# Nanobody variants against a SUI1 homolog

The target is the protein translation factor SUI1 homolog from Thermoplasma volcanium.

Target sequence: MKDKNFTGMPKELQPWEGFGREAQAVKIVVDKRRYGKFVTIIEGIDPKIEDIEKIAKELKKKVASGGTVKEGRIIELQGDHRQEVKKFLEDMGFKVSVEQ

Starting nanobody, numbered sequentially rather than by an antibody scheme: EVQLLESGGGLVQPGGSLRLSCAASGFTVEYSQMSWVRQAPGKGPEWVSGIIPIKDTTYYADSVQGRFTISRDNSKNTLYLQMNSLRAEDTAVYYCARRERREDSSTGDTYYGVSRGQGTLVTVSS

Co-folded model of the target and the binder:
Amino acid sequence: MKDKNFTGMPKELQPWEGFGREAQAVKIVVDKRRYGKFVTIIEGIDPKIEDIEKIAKELKKKVASGGTVKEGRIIELQGDHRQEVKKFLEDMGFKVSVEQ
Amino acid sequence: EVQLLESGGGLVQPGGSLRLSCAASGFTVEYSQMSWVRQAPGKGPEWVSGIIPIKDTTYYADSVQGRFTISRDNSKNTLYLQMNSLRAEDTAVYYCARRERREDSSTGDTYYGVSRGQGTLVTVSS
């Protein structure tokens, strides 16, 4: 059942927009590596305000796949998981685009 | 199916304390944009507190800062609101709310919706 959103709340009482997640331009790219393997690359999560290692851990559990965090800000997952990752991050409040 | 069941409301004297609980099913509280929202009689909804998915950072409306504490127990999939130093103006129905991204089926545009339970009444009166 669809609940009513907070339409009509004063702007100063709508903290979702102030949490920083909707302002992060998260991008998902799938890259083809050697031997025909795919890697799902997630960029744009701000490590100053996000716990990237924990997000990466939960993503690996969700897609049942290996992965790593590079340079403290880029999440790489083995395989092509673009749609499942997009949904998971959007449910967490991120604005996500998938690039090919 | 998403369900949110609030409990712990009641009648309390000014200066008293209550702890509200929200048992959730059909989704994982830790991964969700969770908040407490209240609605006093004859007034519109007021956001009270929120907690960041995965990260434990918490946010509060100015009216409750320093008196209320939001928390969650991920092993029980449950959200809490500890309310201390209660005042008459805190009288309201309190809702546990999940903000979720939804898609308009006709246009494909996305927007935010809210799931919430039936609420639990808190009455602060001498």
């Amino acid at each position: 059942m669809k609940d009513k959103n907070f339409t009509g709340m004063p702007k100063e009482l709508q903290p979702w927009e102030g949490f920083g997640r909707e302002a992060q331009a998260v991008k998902i790219v799938v890259d083809k590596r050697r031997y025909g393997k795919f890697v799902t690359i997630i960029e744009g999560i701000d490590p100053k305000i996000e716990d990237i290692e924990k997000i990466a851990k939960e993503l690996k559990k969700k897609v049942a796949s290996g992965g790593t965090v590079k340079e403290g800000r880029i999440i790489e997952l083995q395989g092509d998981h673009r749609q499942e990752v997009k949904k998971f991050l959007e449910d967490m409040g991120f604005k996500v685009s998938v690039e090919q | 199916e998403v369900q949110l069941l609030e409990s712990g409301g009641g009648l309390v004297q000014p200066g008293g304390s209550l702890r509200l609980s929200c048992a959730a099913s059909g989704f994982t509280v830790e991964y969700s944009q969770m908040s407490w929202v209240r609605q006093a009689p004859g007034k519109g909804p007021e956001w009270v507190s929120g907690i960041i998915p995965i990260k434990d950072t918490t946010y509060y409306a100015d009216s409750v800062q320093g008196r209320f504490t939001i928390s969650r127990d991920n092993s029980k999939n449950t959200l809490y609101l500890q309310m201390n130093s209660l005042r008459a103006e805190d009288t309201a129905v309190y809702y546990c709310a999940r903000r979720e991204r939804r898609e308009d089926s006709s246009t494909g545009d996305t927007y935010y919706g809210v799931s919430r339970g039936q609420g639990t009444l808190v009455t602060v009166s001498s």

All structures and binding effects here are computed rather than measured, so they may be mistaken.

## Glu30→Phe/Ile52→Leu/Lys55→Ser

In the binder's CDR1, Glu30 forms a salt bridge with target Lys54 but lies near the similarly charged target Glu58. In CDR2, Ile52 rests against target Phe19, and Lys55 hydrogen-bonds to the backbone of target Ile49.

The mutant ranks higher than the start and becomes the running best. In a shifted pose, Phe30 lies against target Glu58, Leu52 reaches target Phe19 and Arg21, and Ser55 makes only glancing contact. Binder Asp56 takes over the salt bridge to target Lys54. Relief of charge repulsion may help, though no single replacement can be credited.

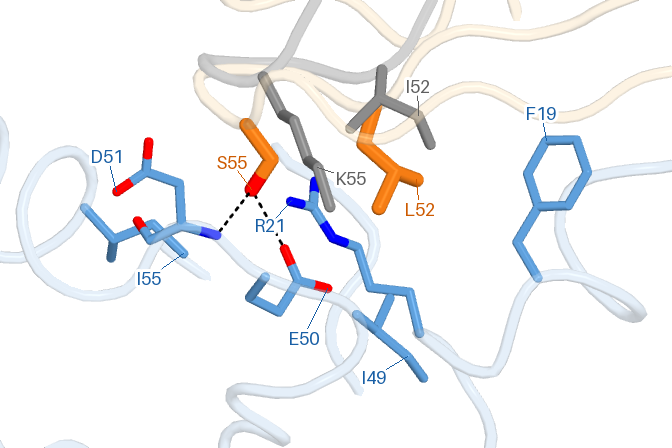
Lys55→Ser and Ile52→Leu, with old side chains gray, new ones orange, and target residues, including Phe19, Arg21 and Ile49, blue. Throughout, dashed lines are the polar contacts of just the one model drawn; the discussion ignores those that don't recur across predictions.

## Ile54→Asp/Tyr59→Trp/Arg99→Gln

CDR2's Ile54 nestles among target Lys54, Ile55, Glu58, Phe88 and Met92, while Tyr59 touches target Phe19 and hydrogen-bonds to its backbone. CDR3's Arg99 lies against target Trp16 and pairs with target Glu22.

This combination ranks far lower than the running best and is dropped. It cannot be placed reliably, so its new contacts are unknown. Putting a charge in a largely hydrophobic site and losing a salt bridge are both plausible costs.

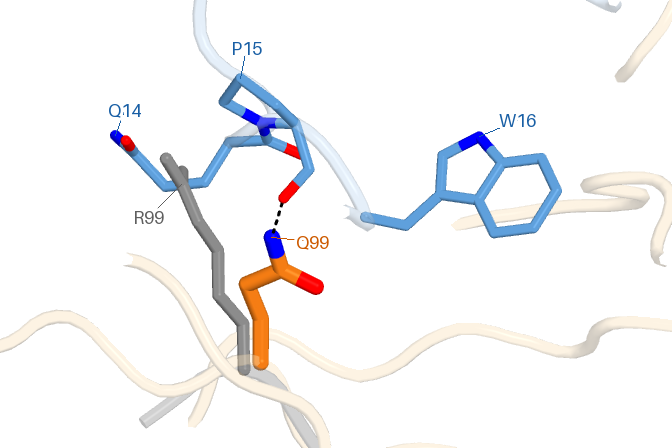
Arg99→Gln near target Gln14, Pro15 and Trp16, with the old binder superimposed on the new pose.

## Ser55→Asn/Arg99→Asn/Arg101→Lys

Binder Ser55 brushes target Arg21 and the Ile49 to Asp51 loop. In CDR3, Arg99 contacts target Trp16 and Glu22, and Arg101 forms salt bridges with target Glu90 and Asp91.

The result ranks far lower, leaving the running best in place. No dependable pose emerges. Asparagine lacks arginine's charge and reach, and lysine offers fewer hydrogen-bonding options, so poorer pairing with the target's acidic residues may contribute.

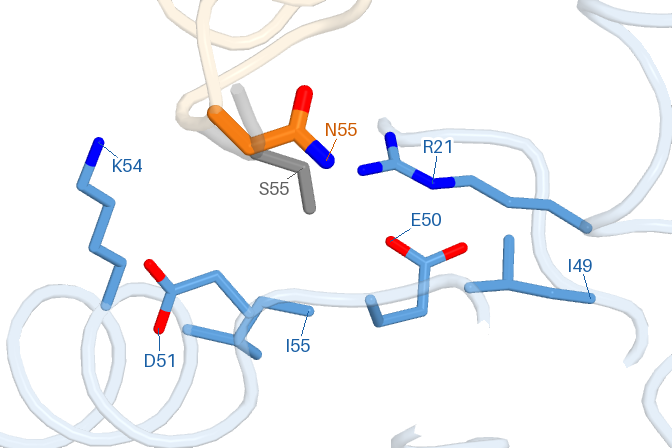
Ser55→Asn beside target Arg21, Ile49, Glu50 and Asp51.

## Leu52→Gly

Leu52, in CDR2, leans against target Phe19 and Arg21. Glycine removes its side chain altogether.

On its own, this replacement ranks far lower and is discarded. The model no longer settles on a binding position. Lost nonpolar contact is a likely cause, and glycine's flexibility may also loosen the loop.

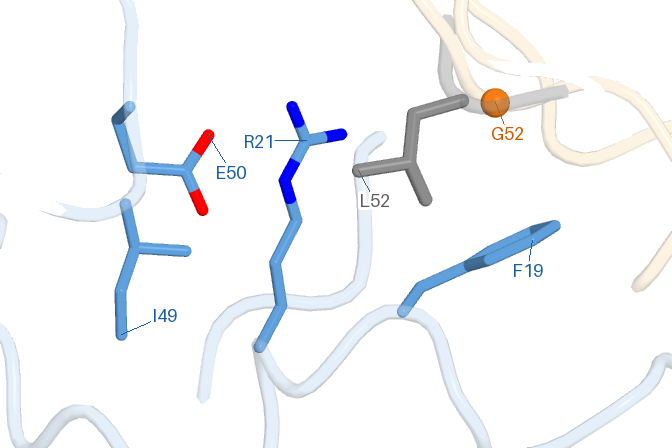
Leu52→Gly with target Phe19, Arg21, Ile49 and Glu50.

## Gln33→Leu/Gly113→Thr/Val114→Tyr

CDR1's Gln33 touches target Met92. In CDR3, Gly113 grazes target Phe6, and Val114 meets target Met9.

The mutant ranks about level with the running best and is not adopted. As the pose shifts, Leu33 meets target Trp16 and Phe19, Thr113 hydrogen-bonds to the backbone of target Thr7, and Tyr114 lies along the target from Asn5 to Pro10. However, binder Pro53 loses target Arg21, and binder Val37 loses target Leu13. The gains and losses may cancel.

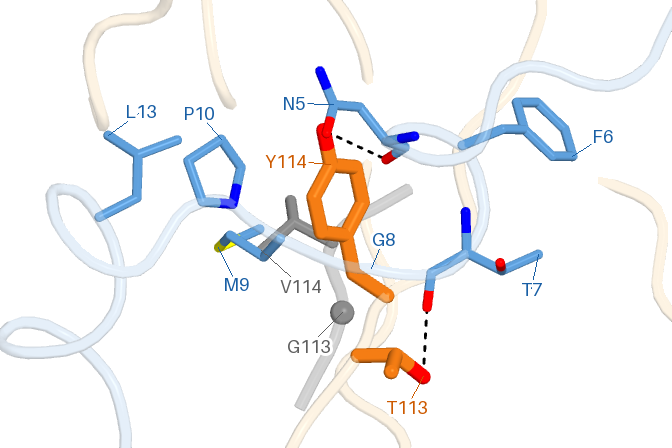
Val114→Tyr and Gly113→Thr alongside target residues Asn5 through Pro10.

## Tyr31→Lys/Pro53→Tyr/Ser55→His

CDR1's Tyr31 hydrogen-bonds to target Glu58 and touches target Phe88. In CDR2, Pro53 sits against target Arg21 and Met92, its backbone bonding to that arginine, while Ser55 skims the loop around target Glu50.

Together these replacements rank far lower, and none is kept. The pose is too uncertain to read. Losing an aromatic contact, freeing the backbone that proline restrains, or crowding CDR2 with larger rings could each be responsible.

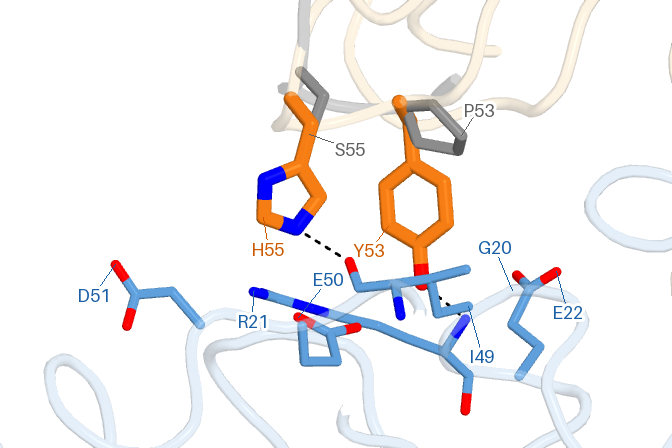
Pro53→Tyr and Ser55→His near target Arg21, Glu22 and Glu50, with the old binder overlaid on the new pose.

## Phe30→Arg

Binder Phe30 rests against target Glu58 on a helix. Arginine exchanges its neutral ring for a flexible, positively charged side chain.

The mutant ranks lower, so phenylalanine stays. Although arginine could in principle pair with glutamate, there is no trustworthy pose to show it. Nearby target Lys54 may repel it, which would make a neutral residue a better fit for this mixed-charge surface.

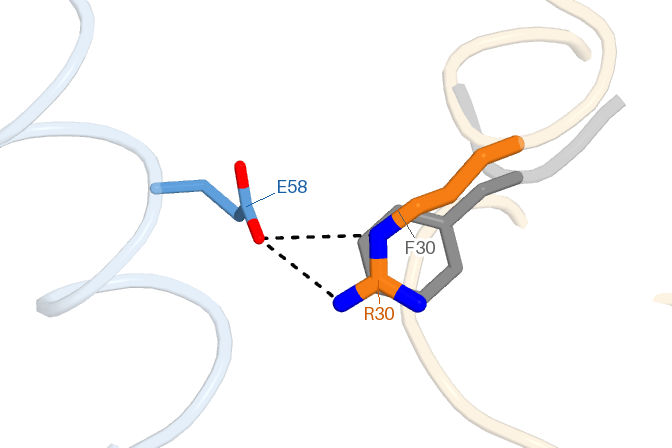
Phe30→Arg next to target Glu58.

## Val114→Ile

CDR3's Val114 contacts target Met9. Isoleucine retains its branched shape and adds one carbon.

With this replacement the design ranks far higher and becomes the running best. Ile114 touches both Met9 and Trp16 of the target, and binder Tyr111 gains contact with target Phe6. Better hydrophobic packing is a reasonable inference, although these modest changes do not fully explain so large a gain.

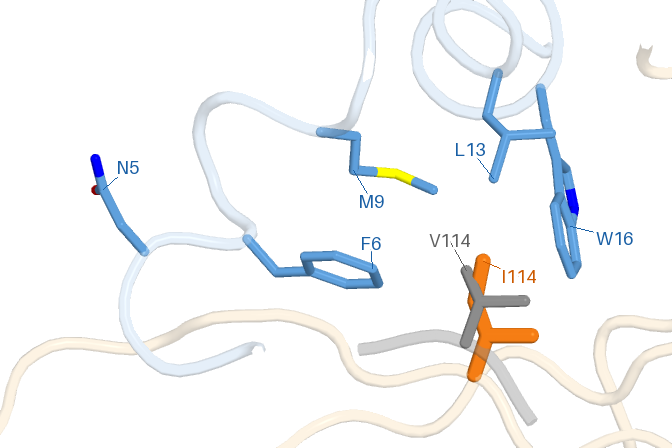
Val114→Ile among target Phe6, Met9, Leu13 and Trp16.

## Thr58→Ala/Tyr59→Phe/Gly113→Thr

In CDR2, Thr58 has no consistent target contact, while Tyr59 both touches target Phe19 and hydrogen-bonds to its backbone. CDR3's Gly113 only brushes target Phe6.

This mutant ranks higher, and all three replacements enter the running best. Phe59 keeps the contact with target Phe19, suggesting that the hydroxyl is dispensable. Ala58 remains without a steady partner, and Thr113 grazes target Asp3. Binder Tyr31 gains contact with target Phe88, while target Trp16 gains binder Gln33 but loses binder Trp47 and Ile114. These exchanges offer no clear explanation for the improvement.

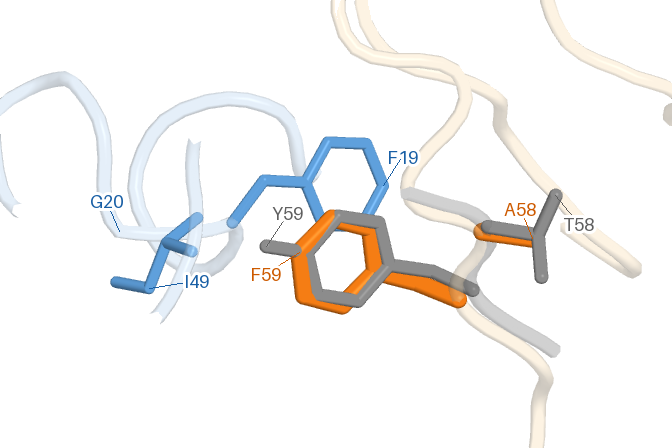
Tyr59→Phe and Thr58→Ala with target Phe19, Gly20 and Ile49.

## Thr113→Tyr

Binder Thr113 makes only faint contact with target Asp3. Tyrosine places a large aromatic ring at this CDR3 position.

The ranking is essentially unchanged, and threonine stays. Tyr113 lies against target Phe6, and binder Gln33 and Trp47 gain hydrogen bonds to target Trp16 and the Pro15 backbone, respectively. Losses elsewhere, including the salt bridge from binder Arg101 to target Asp91, may offset these gains.

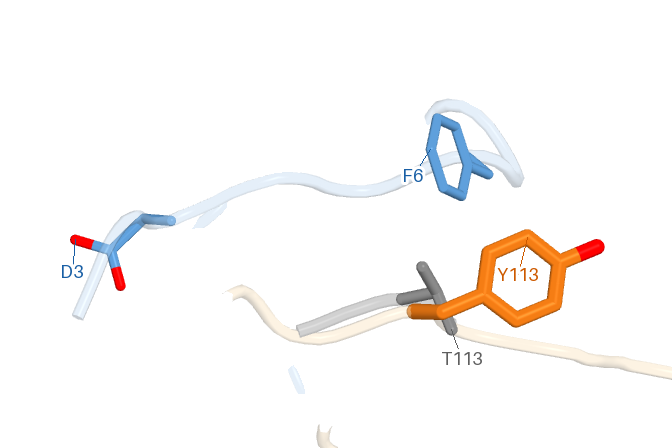
Thr113→Tyr beside target Asp3 and Phe6.

## Phe30→Arg/Ser55→His/Phe59→Tyr

Binder Phe30 and Phe59 contact target Glu58 and Phe19, respectively. In the running best, Ser55 now hydrogen-bonds to target Glu50 and the backbone of target Asp51.

The trio ranks far lower and is set aside, with no reliable placement on the target. Arg30 has already lowered the ranking alone in an earlier background, so it probably contributes. Histidine may also fit poorly where the small serine makes its bonds.

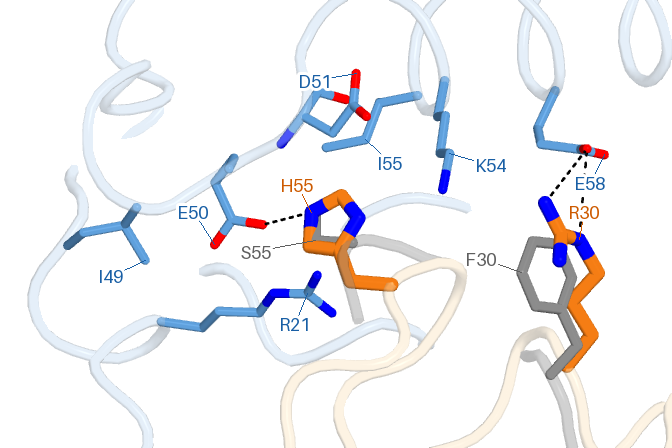
Ser55→His and Phe30→Arg near target Glu50, Asp51, Lys54 and Glu58.

## Gln33→Phe/Leu52→Ile/Ile114→Tyr

Each CDR receives a replacement. At this stage, binder Gln33 touches target Trp16 and Met92, Leu52 touches target Arg21, and Ile114 touches target Gln14.

The mutant ranks about the same, so the running best stands. The pose moves: Phe33 adds target Gly93, Ile52 adds target Trp16, and Tyr114 spans target Thr7, Met9, Lys11 and Gln14. Binder Tyr31 loses target Phe88, and binder Ser35 loses target Trp16. Packing appears to be redistributed without net benefit.

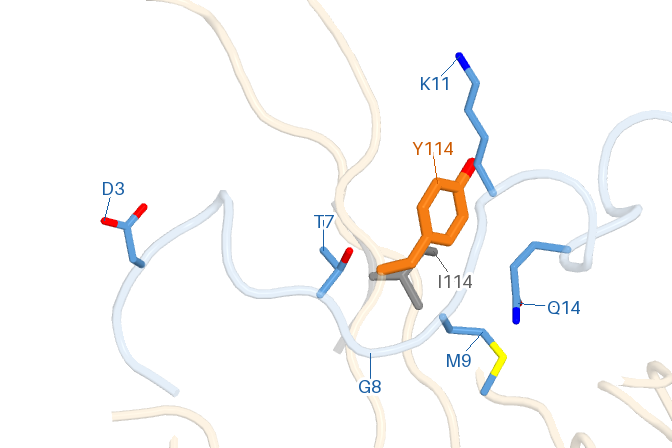
Ile114→Tyr with target Thr7, Met9, Lys11 and Gln14.

## Leu52→Gln/Ile54→Phe/Ala97→Leu

Binder Leu52 lies against target Arg21, and Ile54 occupies the helical patch around target Ile55, Phe88 and Met92. Ala97, at the base of CDR3, has no persistent target contact.

This set ranks far lower and is not carried forward. Its binding geometry is unresolved. Phenylalanine may be too bulky for the patch, glutamine may pack less well than leucine, or Leu97 may disturb the binder itself.

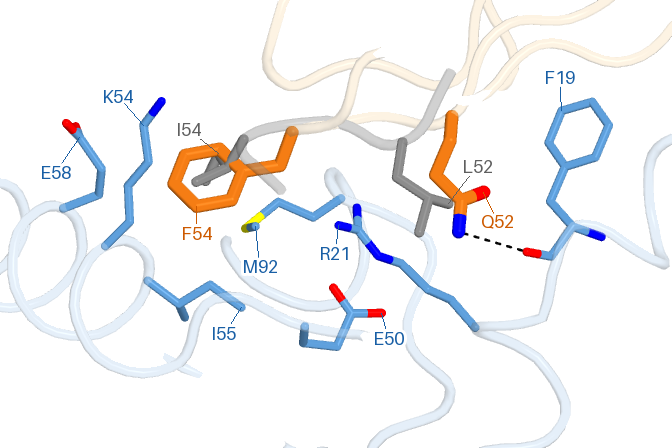
Ile54→Phe and Leu52→Gln among target Arg21, Lys54, Ile55, Glu58 and Met92.

## Leu52→Gly/Phe59→Tyr/Ile114→Tyr

In CDR2, Leu52 and Phe59 meet target Arg21 and Phe19, respectively, while CDR3's Ile114 rests on target Gln14.

The mutant ranks far lower than the running best and is rejected. No credible pose is available. Gly52 is the leading suspect, given its earlier effect alone, whereas both tyrosines have appeared in designs with a defined pose.

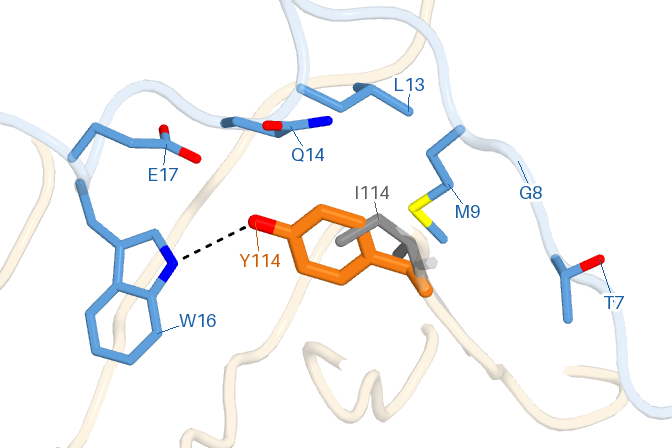
Ile114→Tyr near target Met9, Leu13, Gln14 and Trp16.

## The overall best design

The best design carries Glu30→Phe/Ile52→Leu/Lys55→Ser/Thr58→Ala/Tyr59→Phe/Gly113→Thr/Val114→Ile. It ranks far higher than the start, and its interface is predicted with moderate confidence.

Final sequence: EVQLLESGGGLVQPGGSLRLSCAASGFTVFYSQMSWVRQAPGKGPEWVSGILPISDTAFYADSVQGRFTISRDNSKNTLYLQMNSLRAEDTAVYYCARRERREDSSTGDTYYTISRGQGTLVTVSS

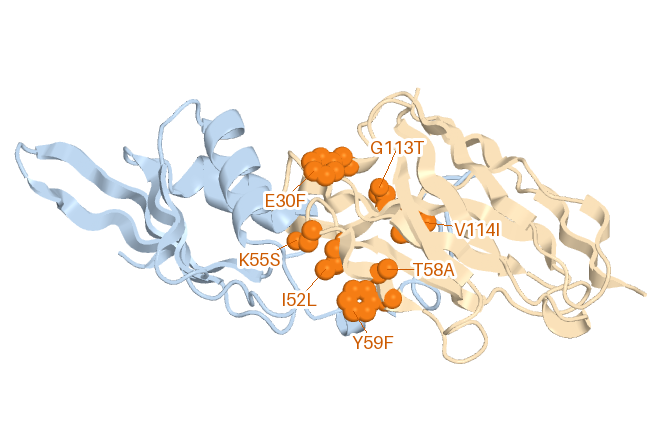
The whole final complex, with the target pale blue, the binder pale orange, and side chains that differ from the start as orange spheres.

## What this target wants from a binder

The predictions favor a neutral ring at binder position 30 against target Glu58, an aliphatic side chain such as leucine at 52 beside target Arg21, and isoleucine over valine at 114. Single replacements support each of these preferences.

Evidence elsewhere comes from combined replacements and is less certain. It favors keeping binder Tyr31 and Ile54 against the target's helices, Pro53 beside target Arg21, a small polar Ser55 near target Glu50, and an aromatic residue at 59 on target Phe19. Binder Arg99 and Arg101 supply long, positive side chains for target Glu22, Glu90 and Asp91.

The predictions argue against glycine at binder position 52 and arginine at 30 and, more tentatively, against charge or extra bulk at 54, enlarging Ser55, and replacing Arg99 or Arg101. Tyrosine at 113 or 114 adds modelled contacts, but no mutant carrying it ranks higher than the running best.